# Exploring a nanobody interface, one side chain at a time

The starting design was a 126-residue nanobody modelled against a CSD domain-containing protein from Streptomyces.

Target sequence: MDGRSKGFVHSFNRAGGYGFVVPLGSEEQIWFSAEDIEGEDRALSEGQQVSFVLVLGDGRFEAKELRA

Starting nanobody: QVQLVESGGGLVQPGGSLRLSCVASGFTFSPNTIIISGWFRQAPGKEREGLSRITSGGGGSTSYSDSVKGRFTISRDNAKNTVYLQMNSLKPEDTAVYYCARADIDLITGAVAFYWGQGTQVTVSS

Structure prediction before any mutation:
């Protein structure tokens, strides 16, 4: 079982289909794709608390399976 | 407090092998922490590239980038608090500074701490 992290949505660019979360306990902004947001509208709001799976992406850590 | 130190880099001929080590120190064991460790590399003038990752929780799952799959193997020795990258069939394009990185996830709070090593040079040349 992969561990789930928690954090707050720092920003979400709906037109670009991406955003950044800041995990609890960190100042790192972690990139995510809108495609990885769970739910029908695949959108999140700035300041919203989410959980996610932290993965190693291309050149950085990224968030997947984001749930509000 | 947690410090990551890479070692094992150096000069090697094409087709050769190297094993990189990433030793973590200052770390306090917690059964409520999942550790994600990974290796990145960066060649001069290029963007940093993620190579492989391994987790401490669950089944200890691993993953690899297409550029190294089949040639590189990540592993962990929990007793030594060390993560390894075994690099086989090395090519000149593998020349880069190799970094280990680690994310510690607190399963109770969901908080994350990130750590990066200083890097170790790998040069593949005739």
């Amino acid at each position: 079982m992969d561990g789930r992290s928690k954090g707050f949505v720092h920003s979400f660019n709906r037109a670009g289909g991406y955003g950044f979360v800041v995990p609890l306990g960190s100042e790192e902004q972690i990139w995510f794709s809108a495609e990885d947001i769970e739910g029908e509208d695949r959108a999140l709001s700035e300041g919203q608390q989410v959980s996610f799976v932290l993965v190693l992406g291309d050149g950085r850590f990224e968030a997947k399976e984001l749930r509000a | 407090q947690v410090q990551l130190v890479e070692s094992g880099g150096g000069l090697v001929q094409p087709g050769g092998s190297l094993r990189l080590s990433c030793v973590a120190s200052g770390f306090t064991f917690s059964p409520n922490t999942i550790i994600i460790s990974g290796w990145f590399r960066q060649a001069p003038g290029k963007e940093r590239e993620g190579l492989s990752r391994i987790t401490s929780g669950g089944g200890g799952s691993t993953s690899y980038s297409d550029s190294v799959k089949g040639r590189f193997t990540i592993s962990r020795d929990n007793a030594k608090n060390t993560v390894y990258l075994q690099m086989n069939s090395l090519k000149p394009e593998d020349t880069a500074v190799y970094y280990c990185a680690r994310a510690d996830i607190d399963l109770i709070t969901g908080a994350v701490a990130f750590y990066w090593g200083q890097g170790t040079q790998v040069t593949v040349s005739s």

All structures and binding effects here were computed, and it would take experiments to confirm them. Residues are numbered sequentially along each chain, without an antibody numbering scheme.

The nanobody met the target with both its framework and its binding loops, the CDRs. Its Ile36 and Ile105 rested on target Leu54, its Phe40 and Arg53 on Leu56, and its Ala101, Ala103, Phe114 and Trp116 on Phe61. In CDR3, Gly110 and Val112 formed backbone hydrogen bonds with target Lys6 and Leu24, respectively.

Each round made one replacement in the baseline, meaning the best nanobody so far.

## Round 1: Phenylalanine 114 to tyrosine

Changing phenylalanine 114 to tyrosine in CDR3 was expected to weaken binding greatly. The phenylalanine had nestled among target Pro23, Ser26, Glu28, Ile30, Leu54 and Phe61, but with tyrosine the nanobody could not be placed reliably. Tyrosine adds only a hydroxyl, so this largely nonpolar pocket may have lacked the room or a hydrogen-bonding partner for it. Phe114 stayed.

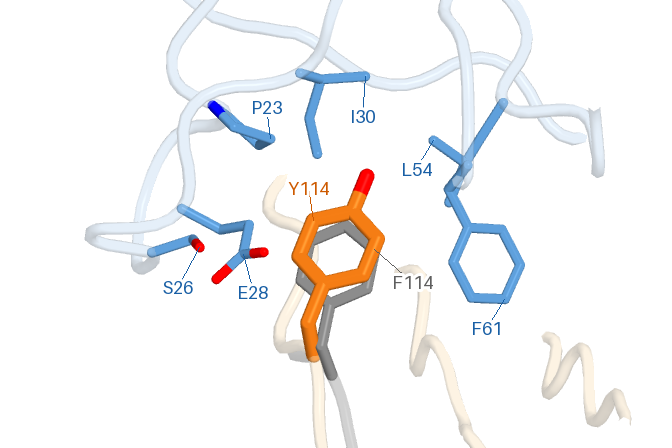
Phenylalanine 114 (gray) to tyrosine (orange), with target Pro23, Ser26, Glu28, Ile30, Leu54 and Phe61 in blue. Each close-up shows one of several predicted models, with close polar atoms joined by dashes; the discussion ignores those that don't recur across predictions.

## Round 2: Phenylalanine 114 to arginine

The prediction placed phenylalanine 114 to arginine far below the baseline. Again, the ring's contacts gave way to an uncertain binding arrangement, and the replacement was dropped. Burying a positive charge beside target Ile30, Leu54 and Phe61 would probably be costly, even with Glu28 nearby.

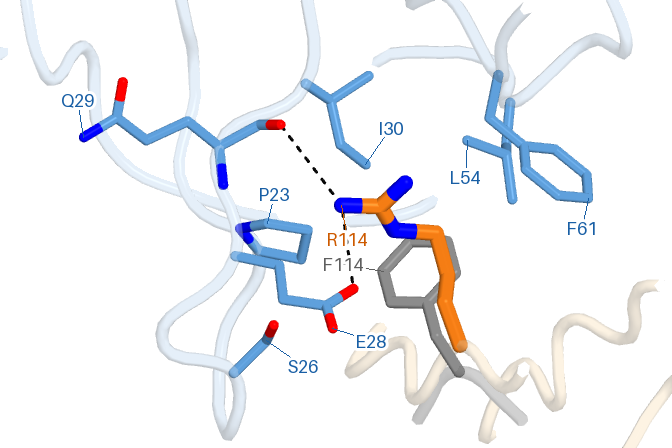
Phenylalanine 114 to arginine, among target residues including Glu28, Ile30, Leu54 and Phe61.

## Round 3: Phenylalanine 114 to asparagine

Phenylalanine 114 to asparagine came out as a predicted step back from the baseline, and was discarded. No dependable complex emerged. Small, polar asparagine presumably could not bridge target Pro23, Leu54 and Phe61 as the ring had.

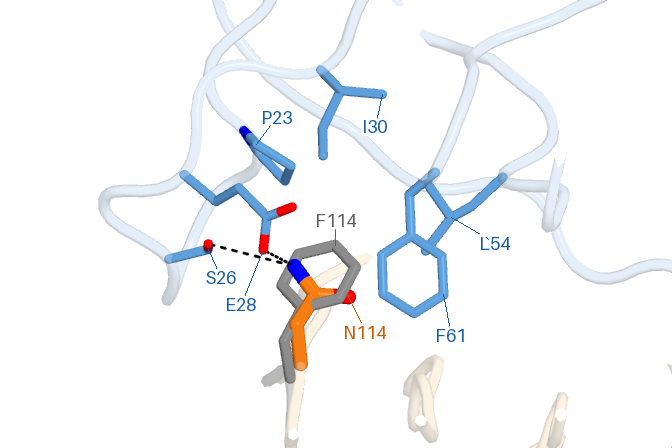
Phenylalanine 114 to asparagine, among target residues including Pro23, Ile30, Leu54 and Phe61.

## Round 4: Glycine 59 to tryptophan

Swapped into the baseline's CDR2, glycine 59 to tryptophan did not appreciably alter predicted binding. Neither residue kept a lasting contact with the target. A backbone hydrogen bond appeared elsewhere, between nanobody Gly50 and target Asp58, but brought no evident benefit, so glycine remained.

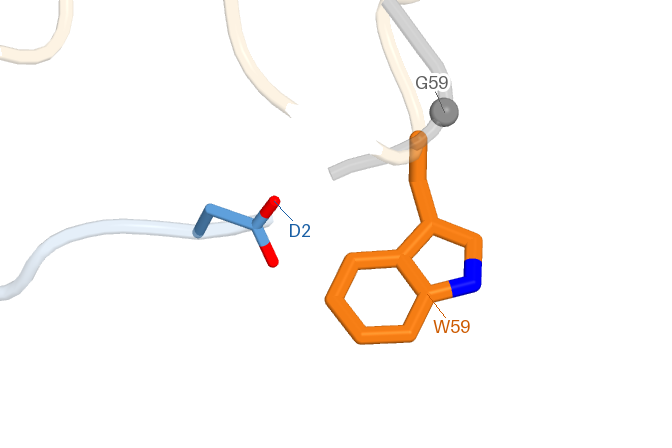
Nanobody glycine 59 to tryptophan, with target Asp2.

## Round 5: Glycine 59 to phenylalanine

Nanobody glycine 59 to phenylalanine registered as probably neutral for computed affinity and was not kept. Like glycine and tryptophan, phenylalanine found no consistent partner on the target. A large hydrophobic side chain generally adds little without a surface to cover.

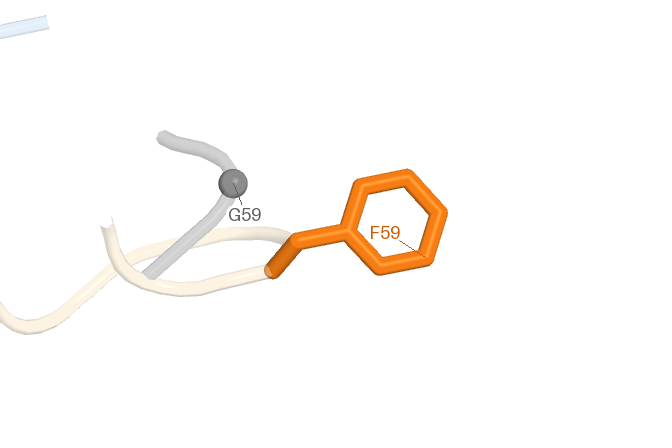
Nanobody glycine 59 to phenylalanine, with the old binder laid onto the new pose and no target residue close enough to draw.

## Round 6: Isoleucine 36 to leucine

Changing isoleucine 36 to leucine in CDR1 was expected to improve binding. Isoleucine had touched only target Leu54, whereas leucine also reached Val55, Leu56 and Phe61. The two are equal in size, but leucine branches one carbon farther from the backbone, which may have carried its bulk closer to this hydrophobic patch. Leu36 joined the baseline.

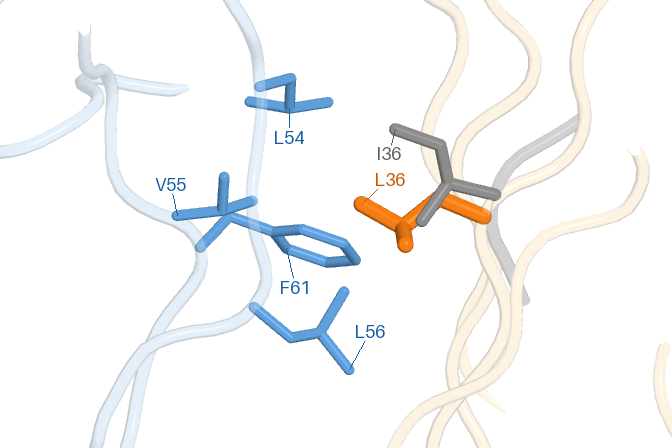
Isoleucine 36 to leucine, with target Leu54, Val55, Leu56 and Phe61.

## Round 7: Isoleucine 105 to leucine

Modelling put isoleucine 105 to leucine, in CDR3, about level with the baseline. Isoleucine now lay against target Ser5 and Leu54, while leucine lay against Gly3, Arg4 and Ser5. Giving up a hydrophobic neighbour for the target's N-terminal stretch looked like an even trade, and Ile105 stayed.

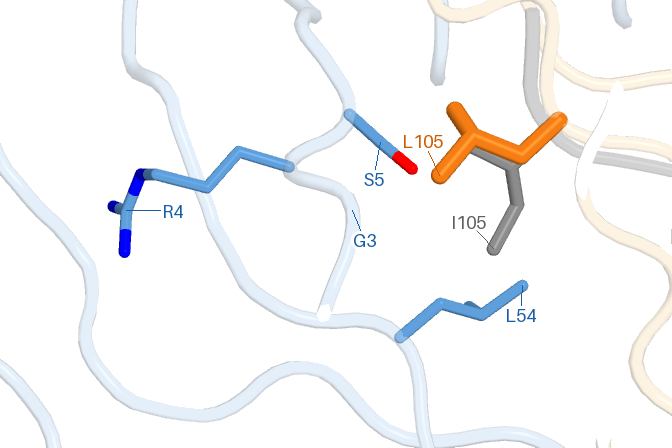
Isoleucine 105 to leucine, with target Gly3, Arg4, Ser5 and Leu54.

## Round 8: Phenylalanine 114 to arginine

With Leu36 in place, phenylalanine 114 to arginine was a large predicted regression. Phenylalanine had still occupied the pocket lined by target Pro23, Ile30, Leu54 and Phe61, and the arginine variant had no trustworthy placement. Better packing at position 36 apparently could not make up for losing the ring, so Phe114 was retained.

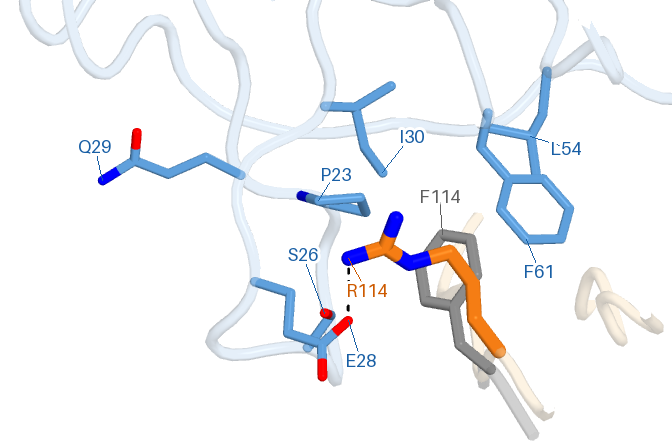
Phenylalanine 114 to arginine, among target residues including Pro23, Glu28, Leu54 and Phe61.

## Round 9: Arginine 53 to phenylalanine

Introduced into CDR2, arginine 53 to phenylalanine left modelled binding about the same. Both side chains leaned on target Leu56. Arginine's carbon stem can itself provide nonpolar contact, which may be why a ring offered no advantage. The baseline was unchanged.

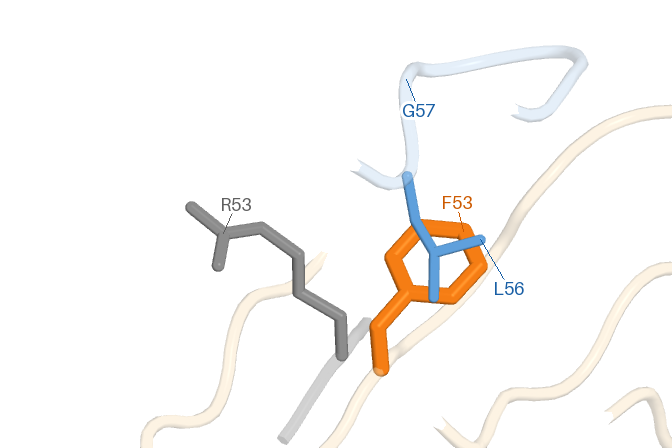
Arginine 53 to phenylalanine, with target Leu56 and Gly57.

## Round 10: Alanine 103 to arginine

The prediction flagged alanine 103 to arginine, in CDR3, for a possible large loss of affinity. Alanine's methyl group had sat against target Phe61, and with arginine the complex became uncertain. A long, charged side chain was probably hard to fit beside that aromatic ring, although this replacement could not separate size from charge. Ala103 stayed.

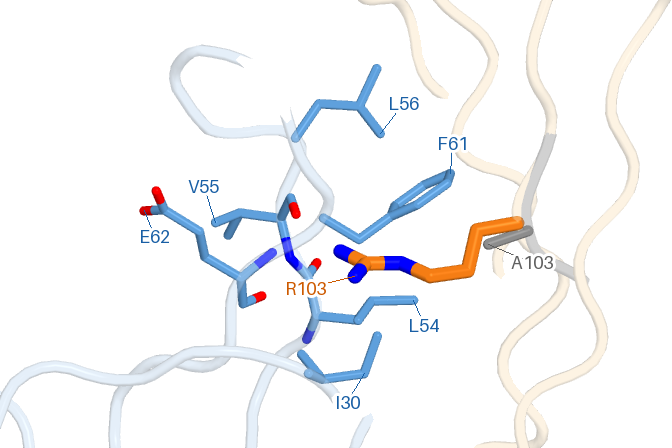
Alanine 103 to arginine, laid onto the earlier design's pose, with target residues including Leu54, Leu56, Phe61 and Glu62.

## Round 11: Glycine 110 to phenylalanine

Changing glycine 110 to phenylalanine in CDR3 was expected to strengthen binding. Glycine had offered only a backbone hydrogen bond to target Lys6. Phenylalanine preserved it and added packing against Ser5 and Lys6. A ring can lie along the nonpolar parts of polar residues, and the existing bond plausibly held it close to this strand. Phe110 was carried forward alongside Leu36.

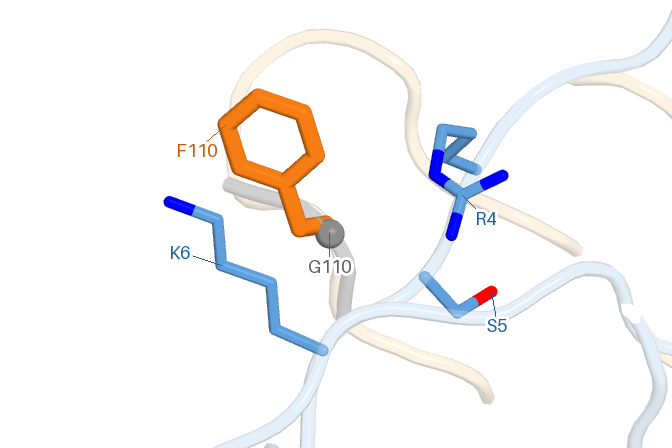
Glycine 110 to phenylalanine, with target Arg4, Ser5 and Lys6.

## Round 12: Alanine 101 to tyrosine

The calculation ranked alanine 101 to tyrosine, in CDR3, far below the baseline. Tyrosine kept alanine's contact with target Phe61 and reached Leu56 too. However, nanobody Leu36 lost target Val55 and Phe61, and nanobody Phe40 lost Leu56. The bulky ring seemed to gain its contact by crowding its neighbours, and it was rejected.

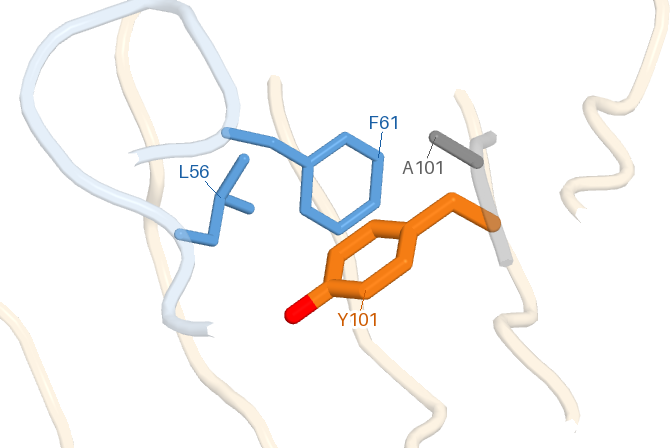
Alanine 101 to tyrosine, with target Leu56 and Phe61.

## Round 13: Leucine 36 to isoleucine

Returning leucine 36 to isoleucine was a predicted setback. Contacts with target Val55, Leu56 and Phe61 disappeared, leaving only Leu54. This mirrored round 6 and supported the idea that branching mattered here. Leu36 remained.

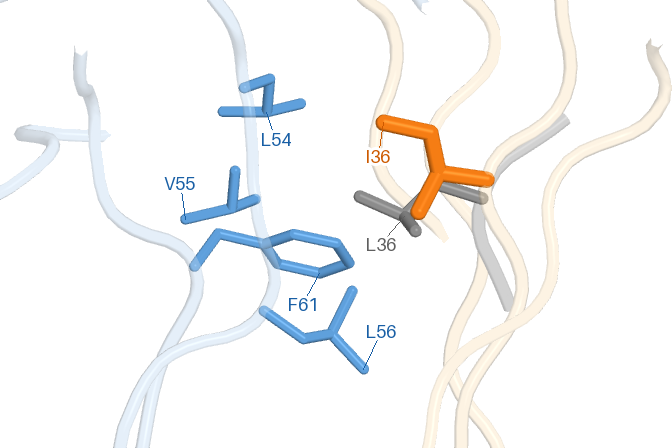
Leucine 36 to isoleucine, with target Leu54, Val55, Leu56 and Phe61.

## Round 14: Isoleucine 105 to arginine

Placed in the baseline, isoleucine 105 to arginine made no real difference to predicted binding. Arginine maintained the contact with target Leu54 and added a salt bridge to Asp2. Such charge pairs must compete with water, which may explain the lack of gain. Ile105 was kept.

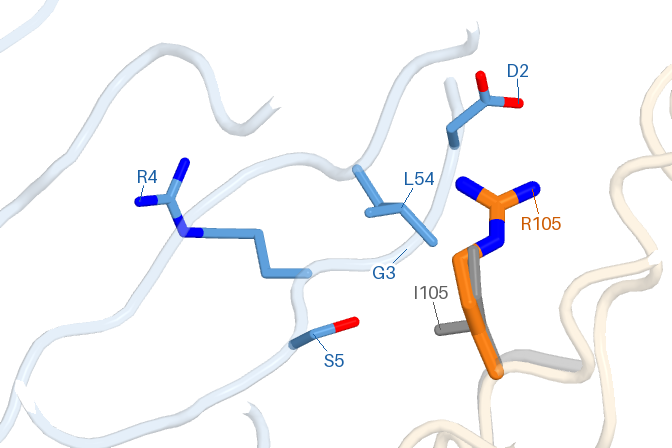
Isoleucine 105 to arginine, with target Asp2, Gly3, Arg4, Ser5 and Leu54.

## Round 15: Alanine 101 to leucine

Alanine 101 to leucine was marked as probably neutral for modelled affinity. Leucine touched target Phe61 as alanine had, while a hydrogen bond from framework Arg48 to the backbone of target Gly59 was lost. The position appeared to accommodate leucine more easily than tyrosine, but without benefit, so Ala101 stayed.

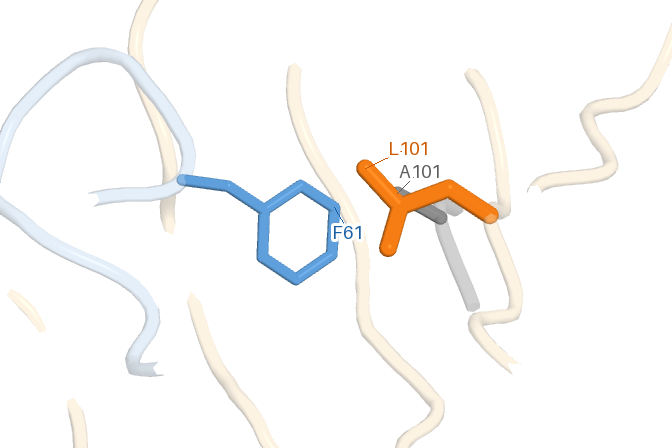
Alanine 101 to leucine, with target Phe61.

## Round 16: Arginine 53 to glutamine

Changing arginine 53 to glutamine was expected to improve binding. In this baseline, arginine both touched target Leu56 and hydrogen-bonded to its backbone. Glutamine did the same, while nanobody Leu36 lost its contact with Leu56, so the contacts did not explain the gain. Perhaps a shorter, neutral side chain made the same bond at lower cost. Gln53 entered the baseline.

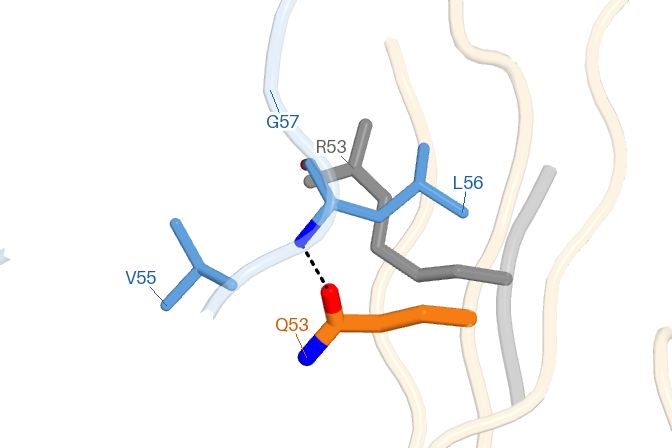
Arginine 53 to glutamine, with target Val55, Leu56 and Gly57.

## Round 17: Isoleucine 34 to leucine

Modelling placed isoleucine 34 to leucine, in CDR1, roughly level with the baseline. Isoleucine had only grazed target Met1 and Gly3, and leucine merely brushed Asp2 and Gly3. Shape seemed to matter little at this fringe, and Ile34 stayed.

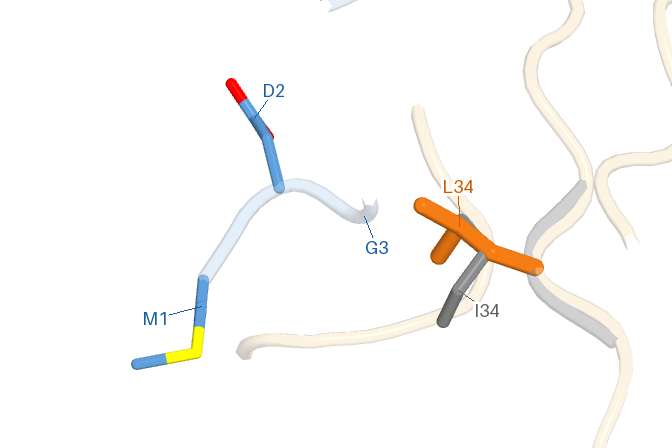
Isoleucine 34 to leucine, with target Met1, Asp2 and Gly3.

## What this target wants from a binder

The best design combined isoleucine 36 to leucine, glycine 110 to phenylalanine and arginine 53 to glutamine. It was predicted to bind far better than the start, with moderate confidence in the modelled interface.

Final nanobody: QVQLVESGGGLVQPGGSLRLSCVASGFTFSPNTIILSGWFRQAPGKEREGLSQITSGGGGSTSYSDSVKGRFTISRDNAKNTVYLQMNSLKPEDTAVYYCARADIDLITFAVAFYWGQGTQVTVSS

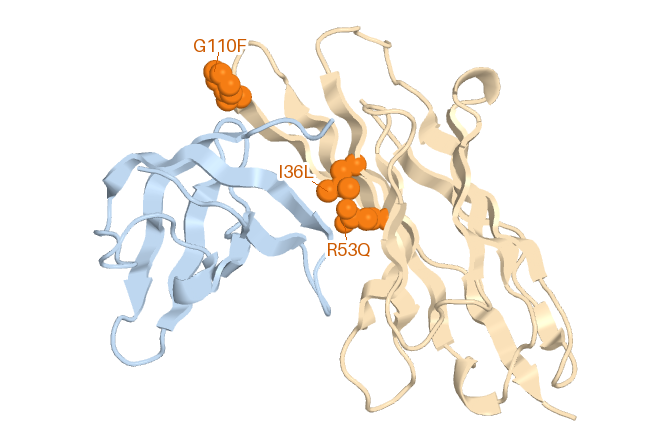
The final complex, with the target pale blue, the nanobody pale orange and its changed side chains, Leu36, Gln53 and Phe110, as orange spheres.

The predictions favored closely fitted nonpolar packing around target Leu54, Leu56 and Phe61. On the nanobody, that meant phenylalanine at 114, leucine at 36 and small alanines at 101 and 103, although 101 tolerated leucine. Framework Phe40 and Trp116 also covered this patch but were never varied.

Around that core, they favored neutral glutamine at 53, bonded to the backbone of target Leu56, and phenylalanine at 110, lying against target Ser5 and Lys6. The backbone bonds to target Lys6 and Leu24 persisted in the best design.

They argued against polar or charged replacements at nanobody position 114, even tyrosine, and against arginine at 103 or tyrosine at 101. The replacements tried at 34, 59 and 105 made little predicted difference, even when one added a salt bridge.